Interviewer: The target is a Bacteroidota protein of the 4'-phosphopantetheinyl transferase superfamily. Its sequence is: MIVGVGTDIESISRFRKLWISKPSILSKLFYKSEVDYAINKEKPWETLAGIWCAKESVVKSLSSVHSLNVKEVEIGKPSPEKYQVNLSISELEEKEFLFWISISHSREYATAFCVAEVLMKCP

The starting binder is a nanobody: QVQLQESGGGLVQSGGSLRLSCAASRNISIGGRMGWYRQAPGNQRELVASIFNLGWIRYVDSVKGRFTISRDIAENTVYLQMNSLNPEDTAVYYCKGTEYTLTDDYSYWGKGTQVTVSS

Computed backbone of the complex, before any changes:
């Protein structure tokens, strides 16, 4: 059952500016795994902007059922076709929710879209 | 602009070790990175390892556990410790530095140093 959708849009130039002048802030906003993924790309700040949009989209997709902080959302990409969401809160089990994520960017903006589904728990 | 000078290459037997150094004429800006690339004859230049000013490190899978990148910020120098070398590591090793402004990317390359691993 779909419990929500979320979307976010972010300026790539904002992330480039942070990368150039205050990259330590980026290390506080993202998991090590997310930074490690991004630094393999030609323009890491573009990838981080997309990941940020994905984290925000997850938070928004669950806003009707649970309050999340963006820092509690970890975005992974285990294959070229699939994003993975890990939530670092003890009240939610990973099997409880399924997330569908798409990330896109143009030259100036990154955006993401997230559909959240609840999975039936086995008693 | 940054000038890069590699040193520490040479001939070594399989299983041996070498330590490469890359001296930079000044520090790379805080958002930039330094790295090592290698090129064997007939192949494209490929990433070996990179290090960002905040200490974020990347290795190519073939060197993980064998090679270690490090830096000395005070001396503007980046090192590559290469252990457990095999003949497939034979290549010219290049130091690369990358800097960014709000609008432009800058790359700097050293002249390269030869590493030859004999059987």
């Amino acid at each position: 059952m779909i419990v929500g959708v979320g979307t976010d849009i972010e300026s790539i130039s904002r992330f480039r500016k942070l990368w150039i002048s205050k990259p330590s802030i980026l290390s506080k906003l993202f998991y090590k795994s997310e930074v490690d993924y991004a630094i393999n790309k030609e323009k890491p700040w573009e990838t981080l902007a997309g990941i940020w949009c994905a984290k925000e989209s997850v938070v928004k997709s669950l806003s009707s059922v649970h309050s999340l902080n963006v820092k509690e959302v970890e975005i992974g990409k285990p294959s070229p076709e699939k994003y993975q969401v890990n939530l670092s809160i003890s009240e939610l089990e990973e099997k409880e929710f399924l997330f569908w994520i798409s990330i896109s960017h143009s030259r100036e903006y990154a955006t993401a879209f997230c559909v959240a589904e609840v999975l039936m728990k086995c008693p | 602009q940054v000038q890069l000078q590699e040193s520490g290459g040479g001939l070594v037997q399989s299983g041996g070790s070498l330590r490469l150094s890359c001296a930079a004429s000044r520090n790379i800006s805080i958002g930039g990175r330094m790295g090592w690339y290698r090129q064997a004859p007939g192949n494209q230049r490929e990433l070996v390892a990179s290090i960002f000013n905040l200490g974020w490190i990347r290795y190519v899978d073939s060197v993980k556990g064998r090679f270690t990148i490090s830096r000395d910020i005070a001396e503007n120098t980046v090192y590559l410790q290469m252990n457990s070398l095999n003949p497939e590591d034979t290549a010219v090793y290049y130091c690369k530095g990358t800097e960014y402004t709000l609008t432009d990317d800058y790359s700097y390359w050293g002249k390269g140093t030869q590493v030859t691993v004999s059987s």

Where does it sit?

Designer: On a mostly helical patch, with its three CDR loops around target residues including R16, W19, P23, I39 and W45. Every structure and outcome here comes from computation, not from experiment. Each mutant is compared with the parent, the best design so far.

Interviewer: What does F52R do in CDR2?

Designer: Computed binding goes down sharply. The phenylalanine rests against target W19 and I39, whereas the mutant finds no reliable pose. A charge probably suits this greasy surface poorly.

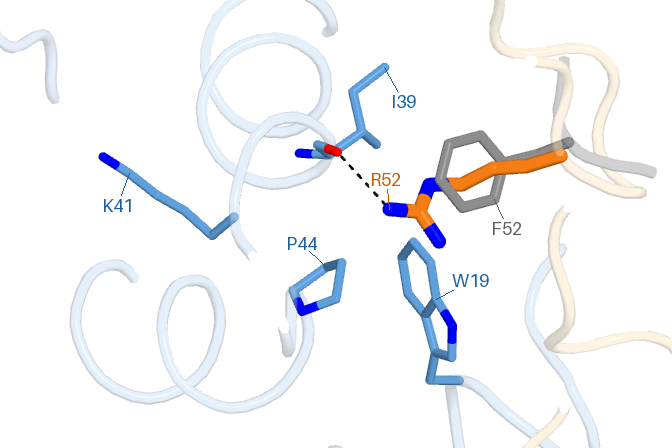
F52R beside target W19, I39, K41 and P44, with the old side chain gray, the new one orange and target residues blue. Here and below, any dashes link polar atoms that lie close in one sampled model; only those that persist from model to model count as bonds in the text.

Interviewer: And I30W with G31W, in CDR1?

Designer: Predicted affinity is far lower. In the parent, I30 touches target P23, and the G31 backbone hydrogen-bonds to target W19. The mutant cannot be placed with confidence, perhaps from crowding, though neither edit can be blamed alone.

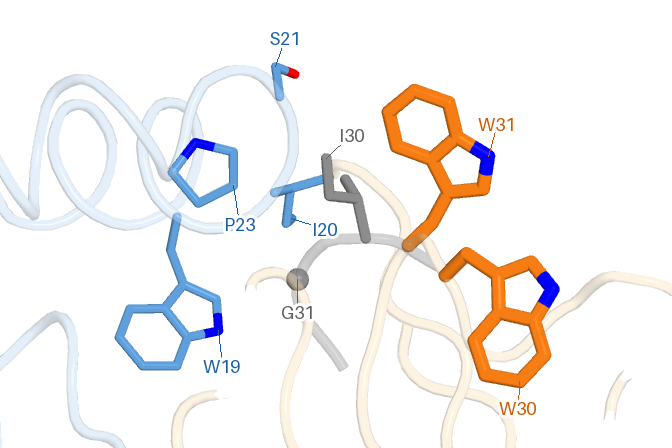
I30W and G31W near target W19, I20, S21 and P23.

Interviewer: What about F52W?

Designer: The modelled interface improves, and this becomes the parent. Tryptophan keeps target W19 and I39 and also reaches P44, so the larger ring seems to cover the patch better. Binder D105 gains a salt bridge to target K43, although binder W56 and Y100 lose target S27 and I20, respectively.

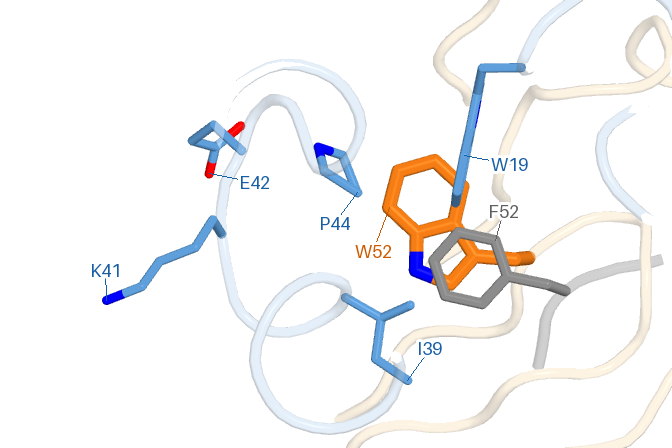
F52W among target W19, I39, K41, E42 and P44.

Interviewer: G31M?

Designer: It is predicted to bind much more weakly. Glycine's backbone bonds to target W19, but with methionine no dependable pose emerges. That close approach may leave little room for a side chain.

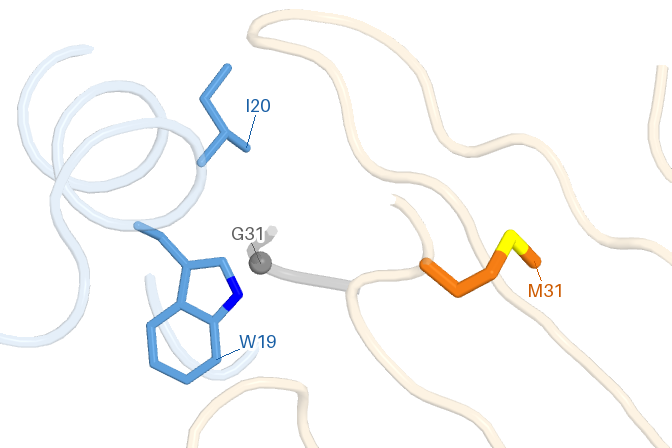
G31M, laid onto the parent's pose, beside target W19 and I20.

Interviewer: How does Y100L fare in CDR3?

Designer: The predicted effect is strongly negative. Tyrosine lies against target W45, while the mutant's placement is uncertain. Leucine is hydrophobic too, but probably cannot replace the ring's reach and flat face.

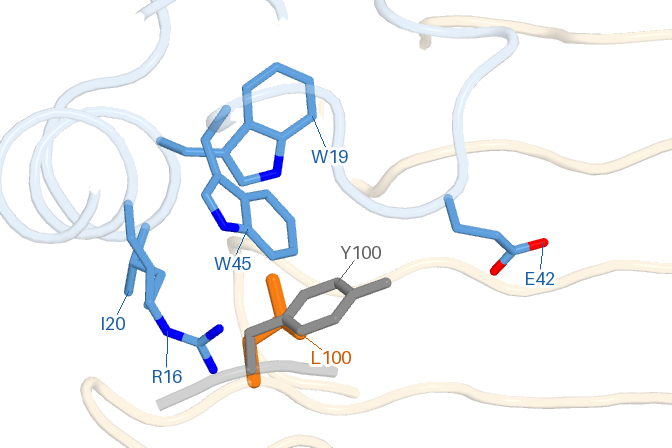
Y100L with target R16, W19, I20, E42 and W45.

Interviewer: And D104G, in the same loop?

Designer: Computed binding goes down. Aspartate's backbone hydrogen-bonds to target R16, which glycine only grazes. Binder L102 loses its own bond to R16 and its contact with target I20, and the D105 bridge to target K43 disappears. Glycine may loosen the loop.

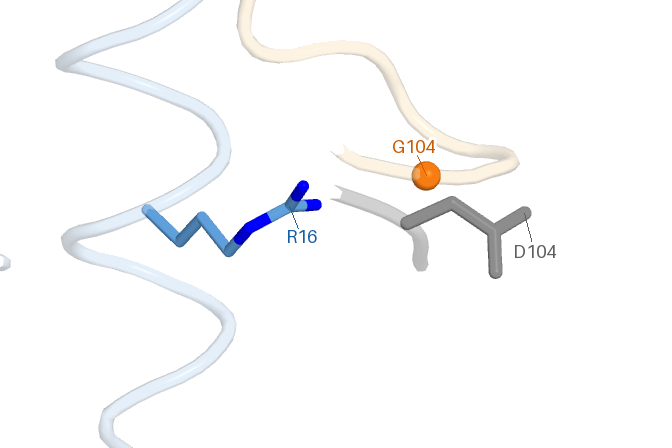
D104G beside target R16.

Interviewer: What happens with L54I and R58A together in CDR2?

Designer: Predicted affinity is higher, so both are carried forward. Leucine touches target P23, and isoleucine adds S24. Alanine gives up arginine's hydrogen bonds to target N40 but nestles against I39 and N40. Binder W52 gains a hydrogen bond to the target I39 backbone, and W56 regains target S27. The loop may sit more snugly, but the credit cannot be divided between the edits.

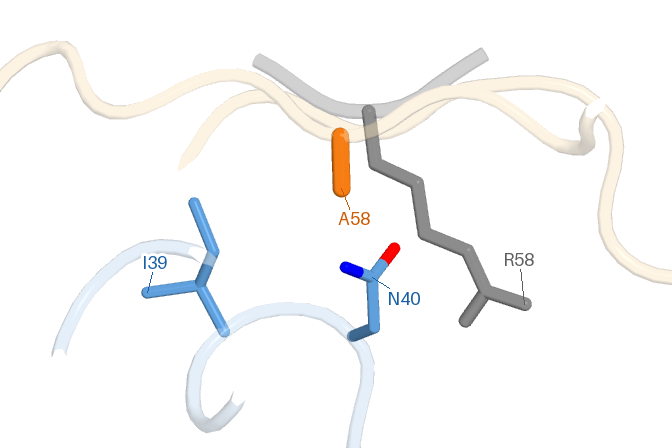
R58A beside target I39 and N40.

Interviewer: And I57N in CDR2 with L102I in CDR3?

Designer: The modelled interface deteriorates badly. Either residue at 57 merely brushes target I39. Isoleucine at 102 keeps the backbone bond to target R16 and contact with K17, but loses I20. Binder I54 also loses target S24, and A58 loses I39 and N40. Packing thins in both loops, and either edit could be responsible.

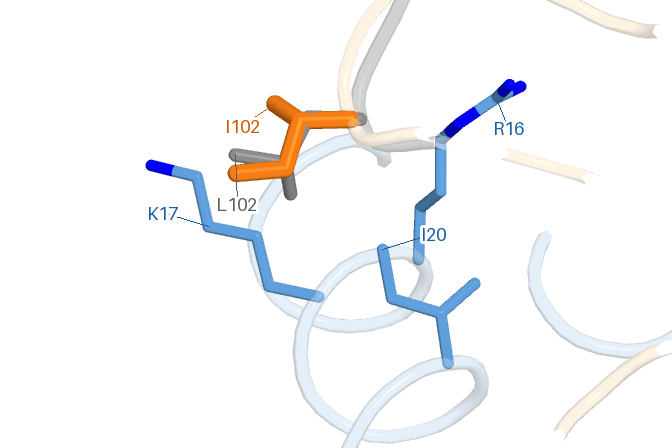
L102I with target R16, K17 and I20.

Interviewer: What about T101L in CDR3?

Designer: Computed binding drops steeply. Threonine bonds through its backbone to target R16, and the mutant has no trustworthy pose. A backbone contact doesn't explain the side-chain preference, though threonine might support the loop's shape.

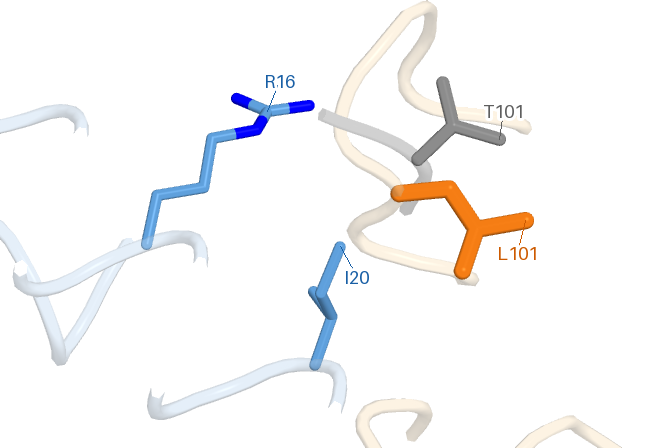
T101L, laid onto the parent's pose, near target R16 and I20.

Interviewer: W52Y?

Designer: Predicted affinity is lower. Tyrosine still meets target W19 and I39, but loses P44 and the hydrogen bond to the I39 backbone. Binder contacts with target N40 and K43 go too. The smaller ring appears to fill this spot less well.

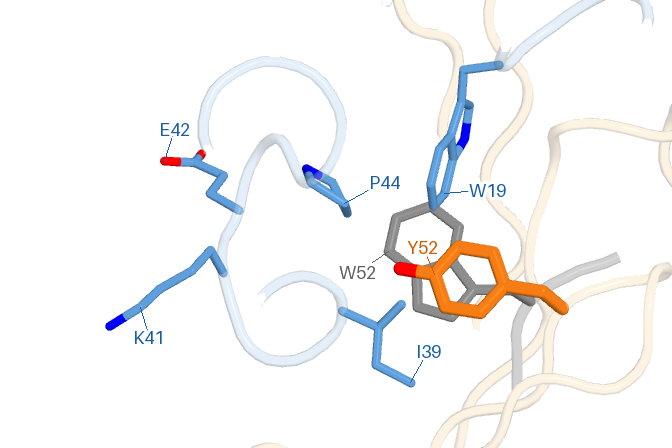
W52Y among target W19, I39, K41, E42 and P44.

Interviewer: How about G31S with I54S?

Designer: That mutant is predicted to bind far more weakly. Serine at 31 touches target I20 instead of bonding to W19, and binder I30 leaves target P23. Serine at 54 keeps P23 but loses target S24. A shifted CDR1, reduced CDR2 packing or both could account for it.

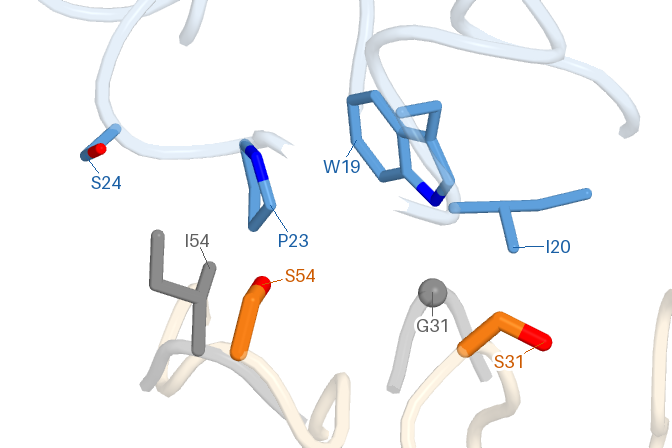
G31S and I54S with target W19, I20, P23 and S24.

Interviewer: And W56Y in CDR2?

Designer: The predicted effect is negative. Tryptophan spans target W19, S27, V35 and I39, and tyrosine misses S27. Binder I54 trades target S24 for W19, while A58 loses I39 and N40. The broader ring may help seat its neighbours.

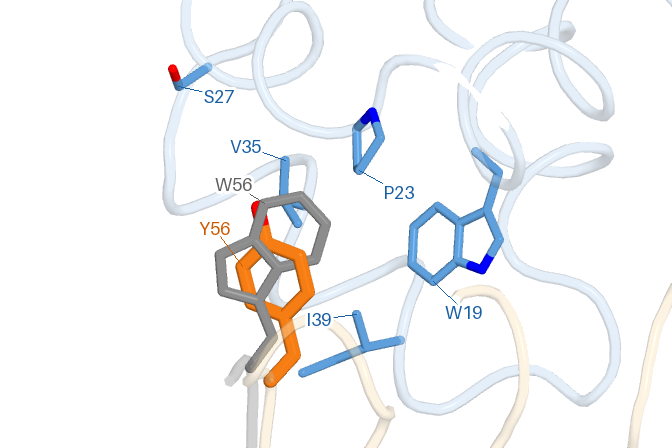
W56Y among target W19, P23, S27, V35 and I39.

Interviewer: What does K96R do at the base of CDR3?

Designer: Computed binding goes up, making this the parent. Lysine has no lasting target contact, whereas arginine forms a salt bridge with target E42. Binder R33 also gains a hydrogen bond to that glutamate's backbone. The charge is unchanged, so arginine's longer reach and forked tip probably make the difference.

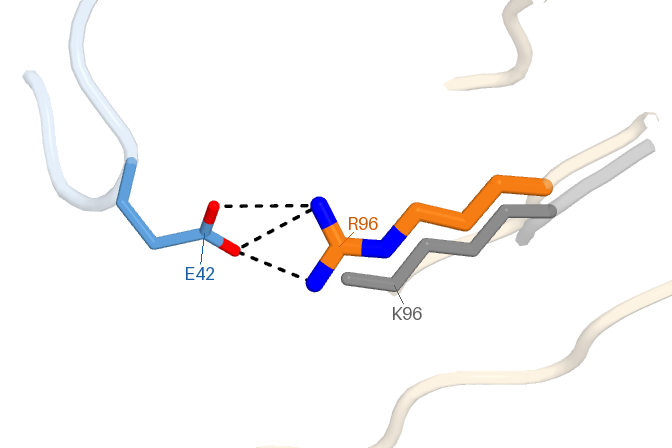
K96R beside target E42.

Interviewer: D104E?

Designer: Predicted affinity is about the same, so the parent stays. Both residues bond to target R16 through their backbone, which presumably makes the extra side-chain length unimportant.

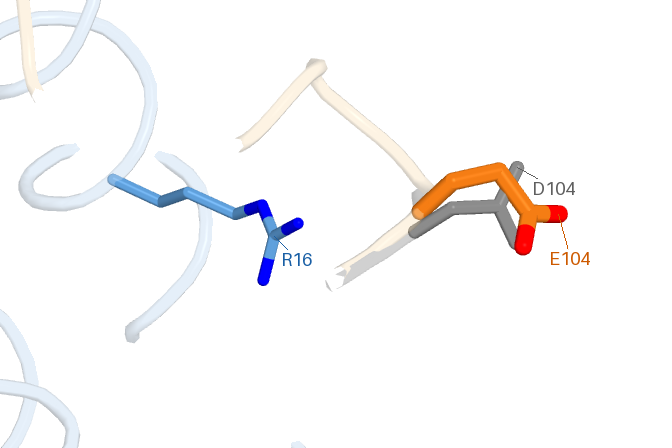
D104E beside target R16.

Interviewer: And S107D, further along CDR3?

Designer: Computed binding holds level, and the edit is not kept. Neither residue steadily engages the target. A hydrogen bond appears between binder Y37 and target E42, without evident benefit.

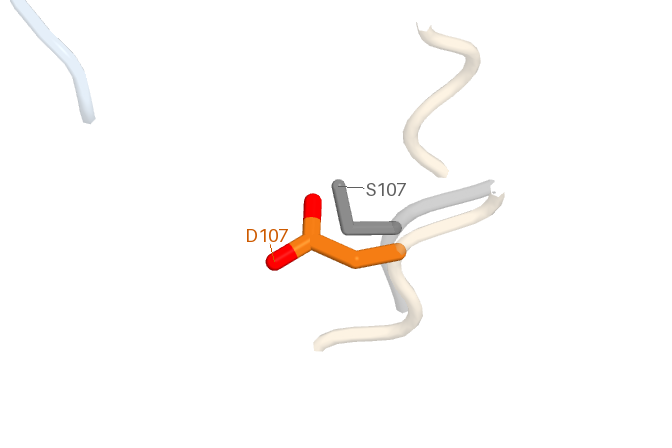
S107D, with no target residue close enough to draw.

Interviewer: What does W52Y do now that the parent carries R96?

Designer: The modelled interface deteriorates greatly. Here tyrosine keeps the hydrogen bond to the target I39 backbone, yet again loses P44, while binder A58 again loses target N40. That suggests tryptophan's shape matters beyond its hydrogen bond. The contacts don't explain why this drop is larger.

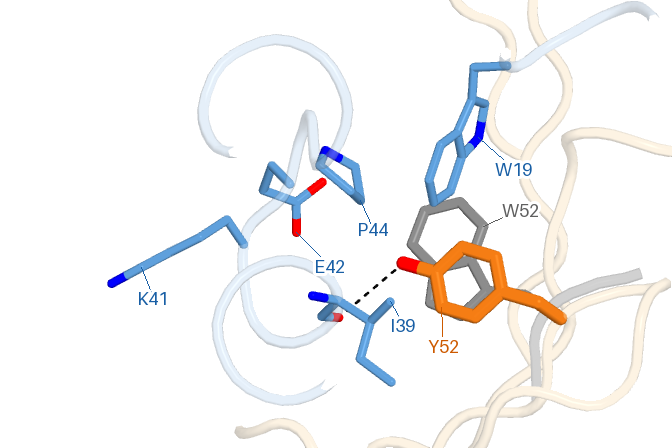
W52Y with target W19, I39, K41, E42 and P44.

Interviewer: And G31D?

Designer: Predicted affinity is much lower. Aspartate forms a salt bridge with target R16 and touches I20, but the backbone bond to W19 is gone. Binder I30 loses target P23, R33 its bond to the E42 backbone, and W52 its packing against I39. The new charge pair apparently cannot repay that disruption.

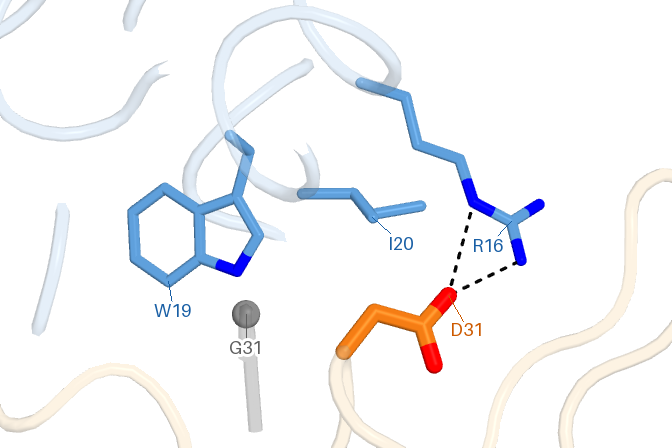
G31D near target R16, W19 and I20.

Interviewer: Which design comes out best overall?

Designer: The one carrying F52W, L54I, R58A and K96R. It is predicted to bind far more tightly than the start, with a confidently modelled interface. Its sequence is: QVQLQESGGGLVQSGGSLRLSCAASRNISIGGRMGWYRQAPGNQRELVASIWNIGWIAYVDSVKGRFTISRDIAENTVYLQMNSLNPEDTAVYYCRGTEYTLTDDYSYWGKGTQVTVSS

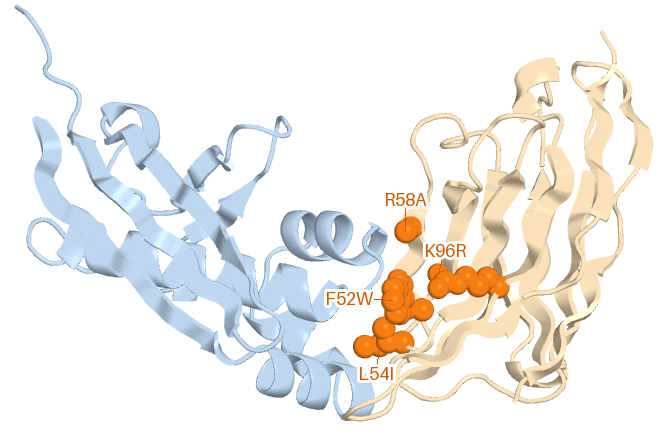
The whole final complex, target pale blue and binder pale orange, with side chains that differ from the start as orange spheres.

Interviewer: So what does this target want from a binder?

Designer: The predictions favor broad aromatic rings on its hydrophobic surface: tryptophans at binder 52 and 56 around target W19 and I39, and tyrosine at 100 against target W45. Isoleucine at 54 and alanine at 58 are favored as a pair. At the charged edges, binder R33 and R96 meet target E42, while binder D105 meets target R16 and K43.

They also favor preserving backbone hydrogen bonds, from binder G31 to target W19 and from binder T101, L102 and D104 to target R16. Glutamate serves about as well at 104, but glycine does not. Avoid smaller rings at 52 and 56, arginine at 52, and leucine at 100 or 101. Keep glycine at 31, since every mutant that replaces it is predicted to bind much more weakly.